# Antibody side chains at the surface of a DnaJ domain-containing protein

The target was a DnaJ domain-containing protein from Bacilli.

Target sequence: MNNTEFYDRLGVSKNASPDEIKKAYRKLSKKYHPDINKDPGAEDKYKEVQEAYETLSDPQKRSAYYQYGPA

Starting antibody Fv: VH: EVQLVESGPALVKPTQTLTLTCSFSGFSLSTSNLGISWIRQPPGKALEWLALINLDESYPYITYSSSLKTRLTISKDTSKSQVVLTMTNMDPVDTATYYCAREFRDEDTGRPGFDLWGRGTLVTVSS VL: QPVLTQPPSASGTPGQRVTISCSGSSSNKNVIGISWYQQVPGTAPKLLIYGDSKRPSGVPDRFSGSKSATSASLAISGLQSEDEADYYCAAVYRGSSVTFVFGGGTKLTVL

In silico complex, binder last:
Amino acid sequence: MNNTEFYDRLGVSKNASPDEIKKAYRKLSKKYHPDINKDPGAEDKYKEVQEAYETLSDPQKRSAYYQYGPA
Amino acid sequence: EVQLVESGPALVKPTQTLTLTCSFSGFSLSTSNLGISWIRQPPGKALEWLALINLDESYPYITYSSSLKTRLTISKDTSKSQVVLTMTNMDPVDTATYYCAREFRDEDTGRPGFDLWGRGTLVTVSS
Amino acid sequence: QPVLTQPPSASGTPGQRVTISCSGSSSNKNVIGISWYQQVPGTAPKLLIYGDSKRPSGVPDRFSGSKSATSASLAISGLQSEDEADYYCAAVYRGSSVTFVFGGGTKLTVL
Repeated sequence: MNNTEFYDRLGVSKNASPDEIKKAYRKLSKKYHPDINKDPGAEDKYKEVQEAYETLSDPQKRSAYYQYGPA
Repeated sequence: EVQLVESGPALVKPTQTLTLTCSFSGFSLSTSNLGISWIRQPPGKALEWLALINLDESYPYITYSSSLKTRLTISKDTSKSQVVLTMTNMDPVDTATYYCAREFRDEDTGRPGFDLWGRGTLVTVSS
Repeated sequence: QPVLTQPPSASGTPGQRVTISCSGSSSNKNVIGISWYQQVPGTAPKLLIYGDSKRPSGVPDRFSGSKSATSASLAISGLQSEDEADYYCAAVYRGSSVTFVFGGGTKLTVL
């Protein structure tokens, strides 16, 4: 099984460092922030970015995601 | 040639800490789809899963039974091909055969099974 | 915590097909796989089925697993006297963490 969709949401490789994940999160979080971006679907993108970061920023959650898939 | 062997005390007293070691051989420690679990079985009763540790150092993962997590610690020493379970505050109800088992995860689906089991070690908790 | 319910016993005669059910509480929504184990008394369990229906190498094809929306089943066709054992289902629960839950076990008697 190749669980990569959360990495795709952040535009990073599955081997991304914690710093790369954090940088991607900050960039995308600003891009889709509800106060800044009023485009249709921006709020859903914002939530997707939050979910991916919450999982990939914690080493245990990241390993479980990679091996068993999303919660 | 592929095997798991449990070792530890046969008898512990109430309140003592149990330490069990699973020694394994015949498979690669760096295999990404493998883990080791501890599973126990009180005499005449059902199997109960306790804990899992992933063997691949690139994807470290530990998880515990929700009901027992405050009493359990699982760790590994890959240089010795060993996994260790520590269970605190032992009680007579913890009397059981303790198994270590290898967890594999299917490459295509990620769905796991326990495909290799040790013979088990009986731990009796008695005053 | 999820509970997997199995009948405490089952029986059949040689050559028959028997099934053993495994059902969770109605909201086992985070279950991502069912596996089945055979335990001959006095021995360690042996994996029969994983991923709901897959057989590992060396397990005869007369053992089969299936899963419906409400339960999972182990079927043993062509029942043999050596099939007399305890049988356990197990589920992988994928909540915020991964946990495993075993059923209560089914004692199969071959008459």

All structures and outcomes described here were computed, and none was measured in a binding experiment.

## The heavy-chain loops along the target helix

The first mutant was H:Y59H/H:P112F/L:R94T (H: and L: mark the antibody's heavy and light chains, each numbered sequentially; unprefixed residues are the target's). H:Y59 in CDR-H2 had rested on S63 and Y66, and H:P112 in CDR-H3 on Y68, while L:R94 in CDR-L3 had lain against A64, P70 and A71 and hydrogen-bonded to the G69 backbone. Predicted binding was weaker. The histidine kept only Y66 and the phenylalanine still met Y68, but the threonine merely grazed Y68 and A71. Lost reach may have mattered, although the three changes could not be separated.

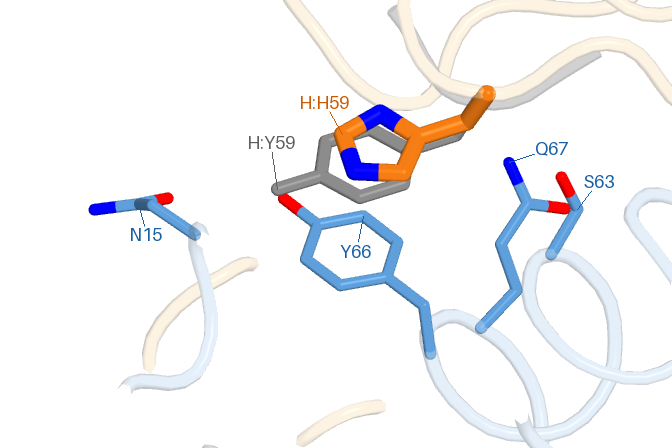
H:Y59H beside S63, Y66 and Q67, with the old side chain gray, the new one orange and target residues blue. Only one of the repeated predictions is pictured each time, with dashes for its possible hydrogen bonds; a bond that most other predictions lack is treated as absent in the text.

H:P60N, also made in the starting design, replaced a CDR-H2 proline whose backbone hydrogen-bonded to S63. This mutant was a far poorer predicted binder and could not be placed reliably on the target. Asparagine has the same backbone carbonyl, so the proline's value probably lay in its ring, which restricts the shape of the loop.

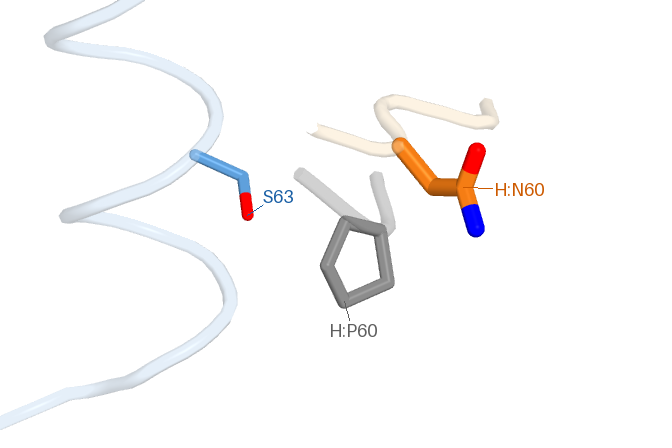
H:P60N with target residue S63.

In CDR-H3, H:T109V exchanged a hydroxyl for a methyl group on a residue that only brushed M1. Predicted binding was stronger, and this mutant became the template, the design on which further changes were made. The valine made no more contact than the threonine had. However, H:R111 now hydrogen-bonded to Q67 and leaned on Y68, while H:R105 withdrew from both, suggesting an indirect effect on how the loop settled.

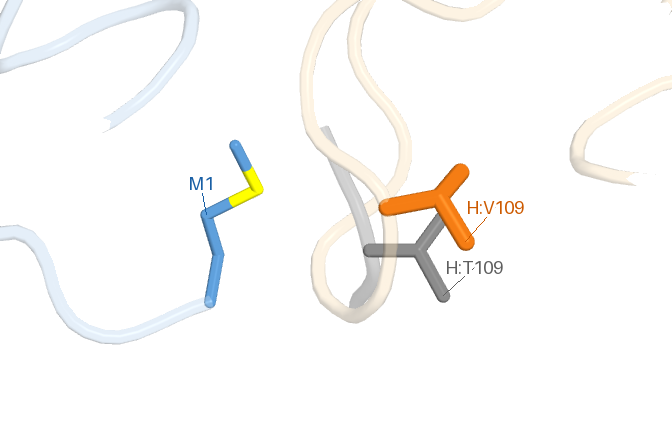
H:T109V with target residue M1.

H:Y61Q removed the CDR-H2 aromatic ring that lay against Q60 and A64. The result was much weaker predicted binding. Glutamine came close to Q60, S63, A64, Q67 and Y68 without settling against any of them. A flexible amide was apparently no substitute for a broad, rigid ring on this face of the helix.

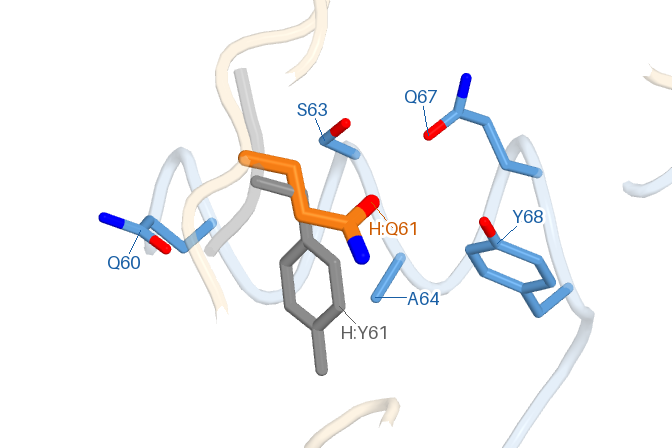
H:Y61Q among Q60, S63, A64, Q67 and Y68.

H:N33Q/H:N54F/H:Y59F altered two asparagines and the tyrosine that sat on S63 and Y66. H:N33 in CDR-H1 had skimmed Y66 and Q67, and H:N54 in CDR-H2 had scarcely reached Q67. The mutant was a better predicted binder and took over as the template. H:F54 spread across S63, Q67 and Y68, H:F59 stayed on Y66, and H:Q33 had no lasting contact. The added ring at H:54 offered the likeliest explanation, since it covered surface that the asparagine had left open, but it was not tested alone.

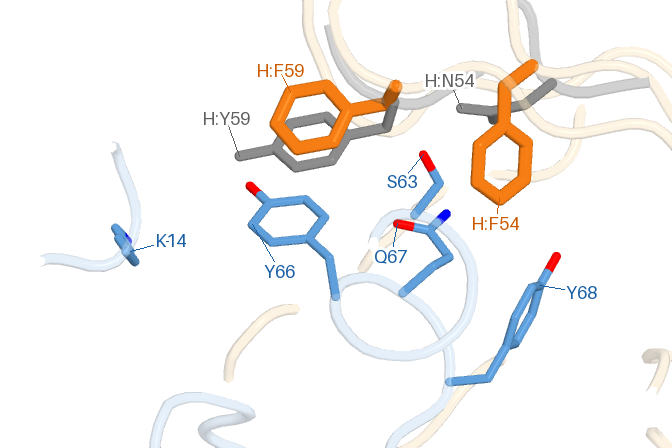
H:Y59F and H:N54F near S63, Y66, Q67 and Y68.

## CDR-H2 and the CDR-L3 contact with the target's tail

H:S32P/H:P60A/L:R94S put a proline at a CDR-H1 position without persistent contact, removed the one bonded through its backbone to S63, and shortened the arginine that held G69, P70 and A71. Predicted binding fell far below the template's, and no dependable complex emerged. Replacing H:P60 had been damaging by itself and might have sufficed here, though serine was also probably too short to reach the tail.

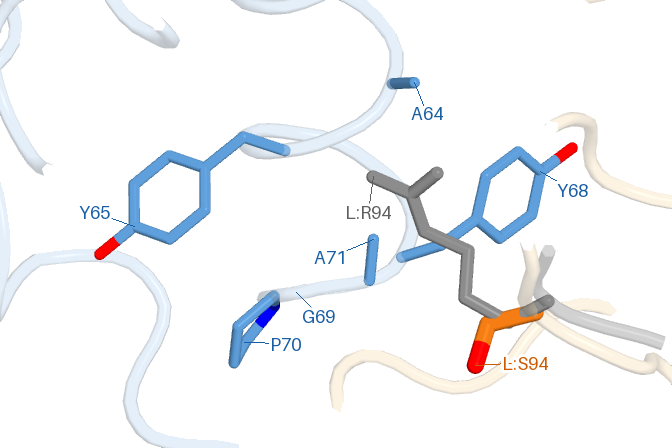
L:R94S with A64, Y68 and the tail from G69 to A71.

In H:Q33V/H:Y61T/L:R94K, the changes fell on a glutamine clear of the target, the tyrosine on Q60 and A64, and the same tail-binding arginine. This was a much poorer predicted binder, with an uncertain position on the target. Threonine, like glutamine before it, lacked the ring at H:61, and lysine kept arginine's charge without its flat guanidinium group. Either loss could have contributed.

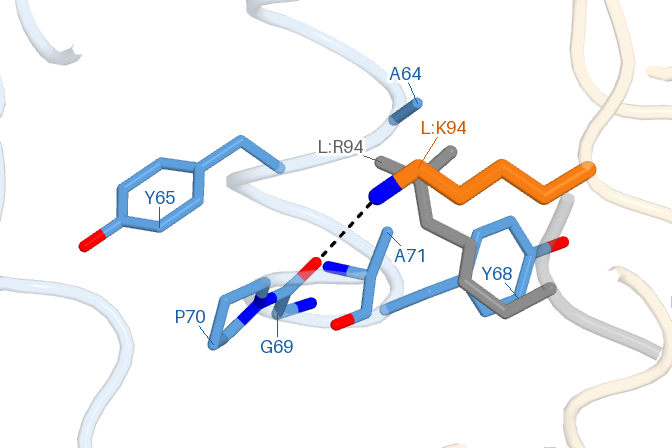
L:R94K with A64, Y68, G69, P70 and A71.

The single change H:R111N shortened the CDR-H3 arginine that hydrogen-bonded to Q67 and lay against Q67 and Y68. Predicted binding was essentially unchanged, and the template was kept. Asparagine made no sustained contact, so the arginine's interactions seemed dispensable. An exposed hydrogen bond often gains little over the bonds to water that it replaces.

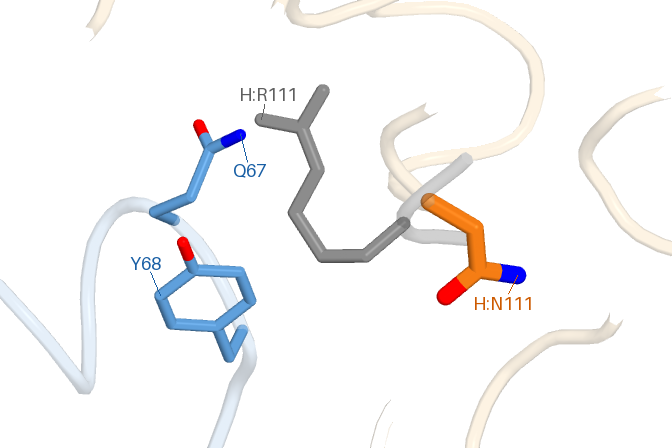
H:R111N with Q67 and Y68.

H:S32L/H:F59T/H:P60K combined a change away from the contact surface with replacement of the ring on Y66 and the proline bonded to S63. Predicted binding was far weaker. H:L32 stayed off the target, H:T59 met S63 instead of Y66, and the backbone of H:K60 bonded to Q60 instead of S63. This shift fitted the idea that the proline held CDR-H2 in register, although the missing ring may have added to it.

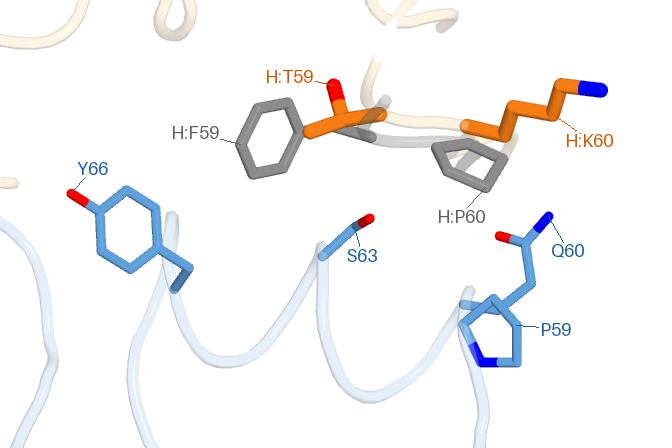
H:P60K and H:F59T beside P59, Q60, S63 and Y66.

H:F59W/H:G110P/L:R94L enlarged the ring on Y66, stiffened a CDR-H3 glycine that grazed M1, and put a nonpolar residue in place of the arginine on G69, P70 and A71. The combination made a far poorer predicted binder. Tryptophan covered R62, S63 and Y66, proline rested on M1, and H:R111 bonded to the Y68 backbone. Leucine, however, retained only A71, and L:I32 in CDR-L1 lost Y68. The heavy chain's new contacts may not have made up for the light chain's looser hold.

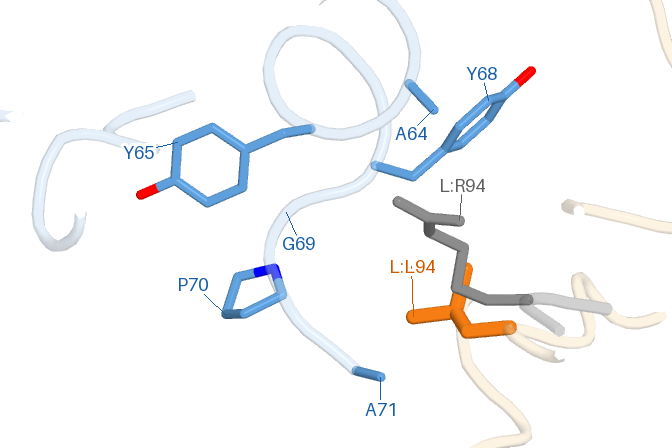
L:R94L with A64, Y68, G69, P70 and A71.

## The loops around Y68 and the target's amino terminus

H:D108P/H:R111L/L:I32P changed a CDR-H3 aspartate paired backbone to backbone with M1, the arginine on Q67 and Y68, and the isoleucine on Y68. Predicted binding was weaker than the template's. H:P108 only skimmed M1 and N2, the neighbouring H:E107 lost its own backbone bond to M1, H:L111 lay clear of the target, and L:P32 hardly reached Y68. Because the arginine had been replaceable, the prolines were the likelier cause; at H:108, proline removed the backbone NH and may have distorted the pairing.

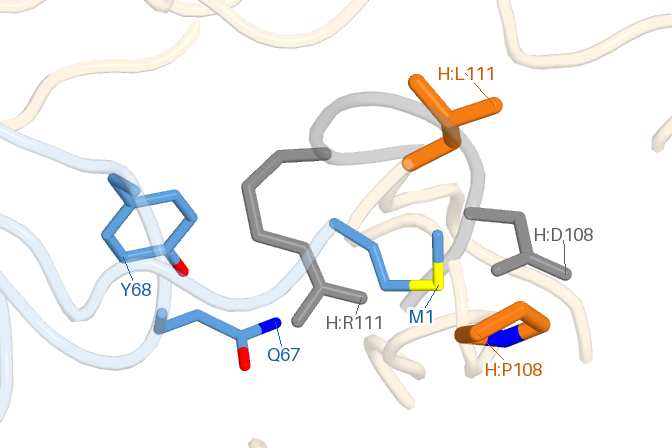
H:R111L and H:D108P with M1, Q67 and Y68.

H:Y61F/L:R94K/L:F100L made three conservative changes, at the ring on Q60 and A64, the arginine on the tail, and a CDR-L3 phenylalanine just within reach of Y68. Much weaker predicted binding followed. H:F61 preserved the tyrosine's contacts, and H:E103 and H:R105 gained hydrogen bonds to Q67, but L:K94 held only A71 and L:L100 left the target. This suggested that positive charge alone was insufficient at L:94, without excluding a role for the lost hydroxyl or the L:F100 ring.

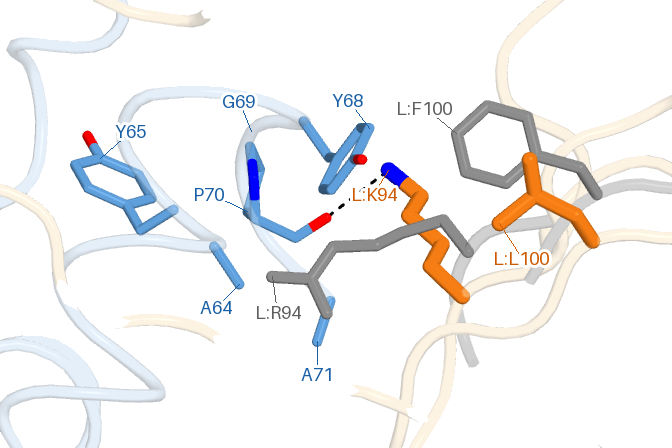
L:R94K and L:F100L near Y68, G69, P70 and A71.

H:Q33R/H:F54L/H:E103R altered the non-contacting glutamine, the ring across S63, Q67 and Y68, and the CDR-H3 glutamate that lay against Y68 and hydrogen-bonded to it. The mutant was a much poorer predicted binder, and its modelled placement was unreliable. Arginine could not accept a hydrogen bond from the Y68 hydroxyl as glutamate could, and leucine offered no flat face, so both were plausible causes.

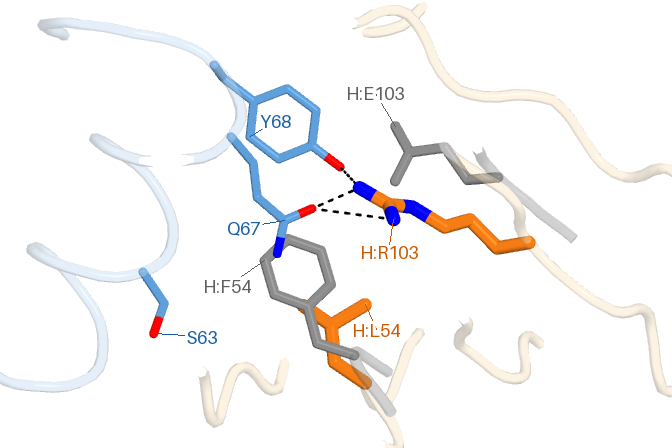
H:E103R and H:F54L with S63, Q67 and Y68.

H:V109I added one carbon to the valine that brushed M1. Predicted binding stayed about level, leaving the template in place. Isoleucine had no consistent target contact, in keeping with an indirect role that either branched, nonpolar residue could fill.

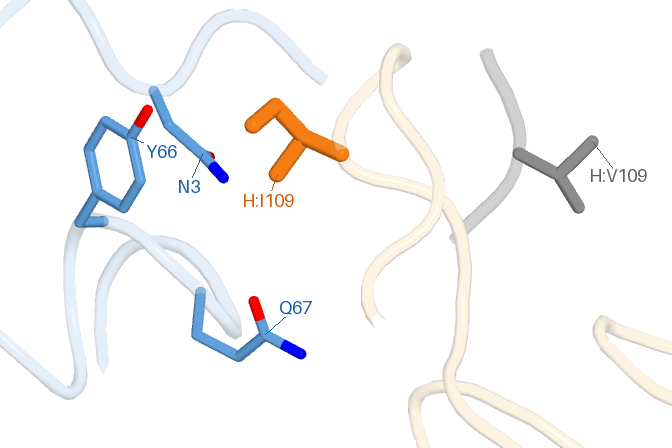
H:V109I near N3, Y66 and Q67, with the old binder superimposed on the new pose.

H:P60Q/H:E103Y/L:V98I changed the proline bonded to S63, the glutamate bonded to Y68, and a CDR-L3 valine resting on Y68. Predicted binding was far weaker, and no trustworthy arrangement of the complex was obtained. Larger side chains may have crowded Y68, but the loss of H:P60 could have explained the result alone.

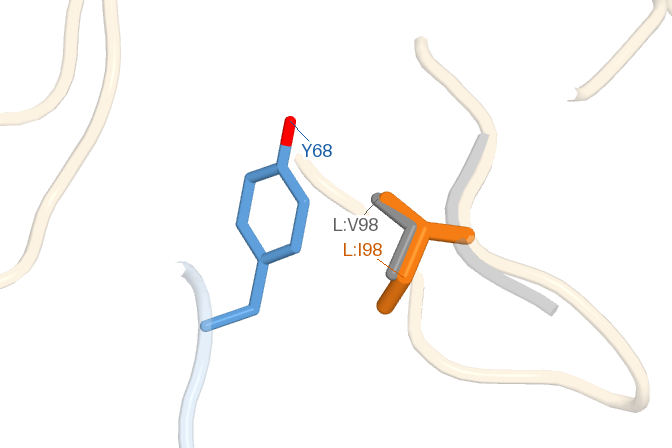
L:V98I with Y68, the mutant being superimposed on the template's pose.

H:Q33N/H:F54N/L:F100H restored the starting asparagines, at the non-contacting H:33 and in place of the ring on S63, Q67 and Y68, and changed the phenylalanine at the edge of Y68. It proved a far poorer predicted binder than the template. H:N33 grazed Q67, H:N54 lay against Q67 alone and L:H100 made no stable contact, although H:R105 bonded to the Q67 backbone. The result supported the value of a ring at H:54, without isolating it.

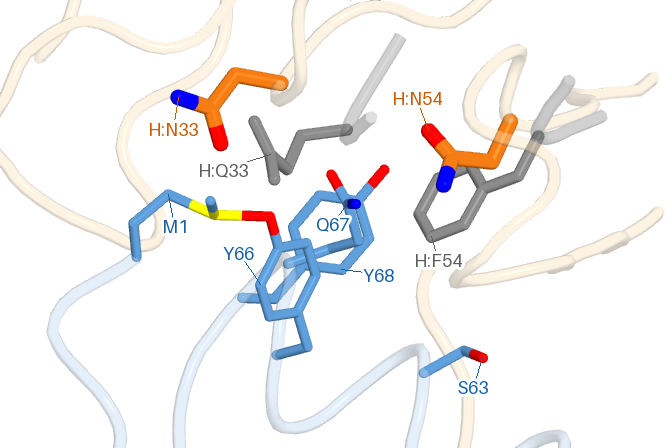
H:F54N and H:Q33N near S63, Y66, Q67 and Y68.

## What the predictions favored at this site

The best design carried H:N33Q/H:N54F/H:Y59F/H:T109V. It was a far better predicted binder than the starting antibody, and its interface was modelled with moderate confidence.

Final sequence: VH: EVQLVESGPALVKPTQTLTLTCSFSGFSLSTSQLGISWIRQPPGKALEWLALIFLDESFPYITYSSSLKTRLTISKDTSKSQVVLTMTNMDPVDTATYYCAREFRDEDVGRPGFDLWGRGTLVTVSS VL: QPVLTQPPSASGTPGQRVTISCSGSSSNKNVIGISWYQQVPGTAPKLLIYGDSKRPSGVPDRFSGSKSATSASLAISGLQSEDEADYYCAAVYRGSSVTFVFGGGTKLTVL

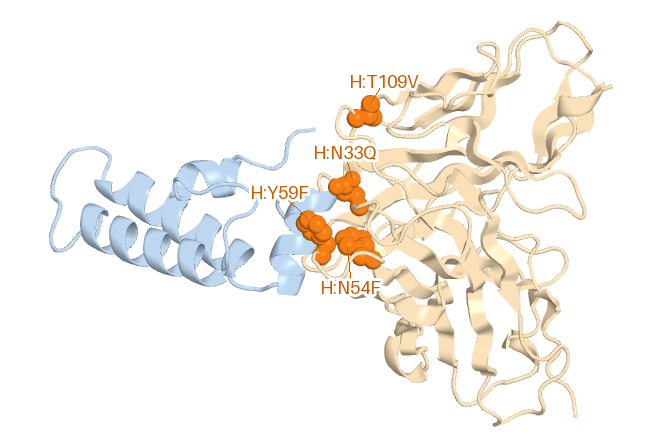
The final complex, with the target pale blue, the binder pale orange and side chains that differ from the start as orange spheres.

The predictions favored aromatic cover along the target helix: H:Y61 on Q60 and A64, H:F59 on Y66, and H:F54 across S63, Q67 and Y68. Backbone hydrogen bonds tied H:P60 to S63, the framework residue H:I62 to Q60, and H:E107 and H:D108 to M1. Y68 was enclosed by the nonpolar L:I32, L:V92 and L:V98, with H:E103 as its hydrogen-bond partner, while the long side chain of L:R94 spanned G69 to A71. Valine or isoleucine suited H:109, whereas H:111 did not need arginine.

Single changes argued most directly against replacing the proline at H:60 or giving up the ring at H:61. Combined changes argued, less certainly, against replacing L:R94 even with lysine, exchanging H:E103 for a bulky or positive residue, removing the rings at H:54 and H:59, or placing proline in the CDR-H3 segment beside M1.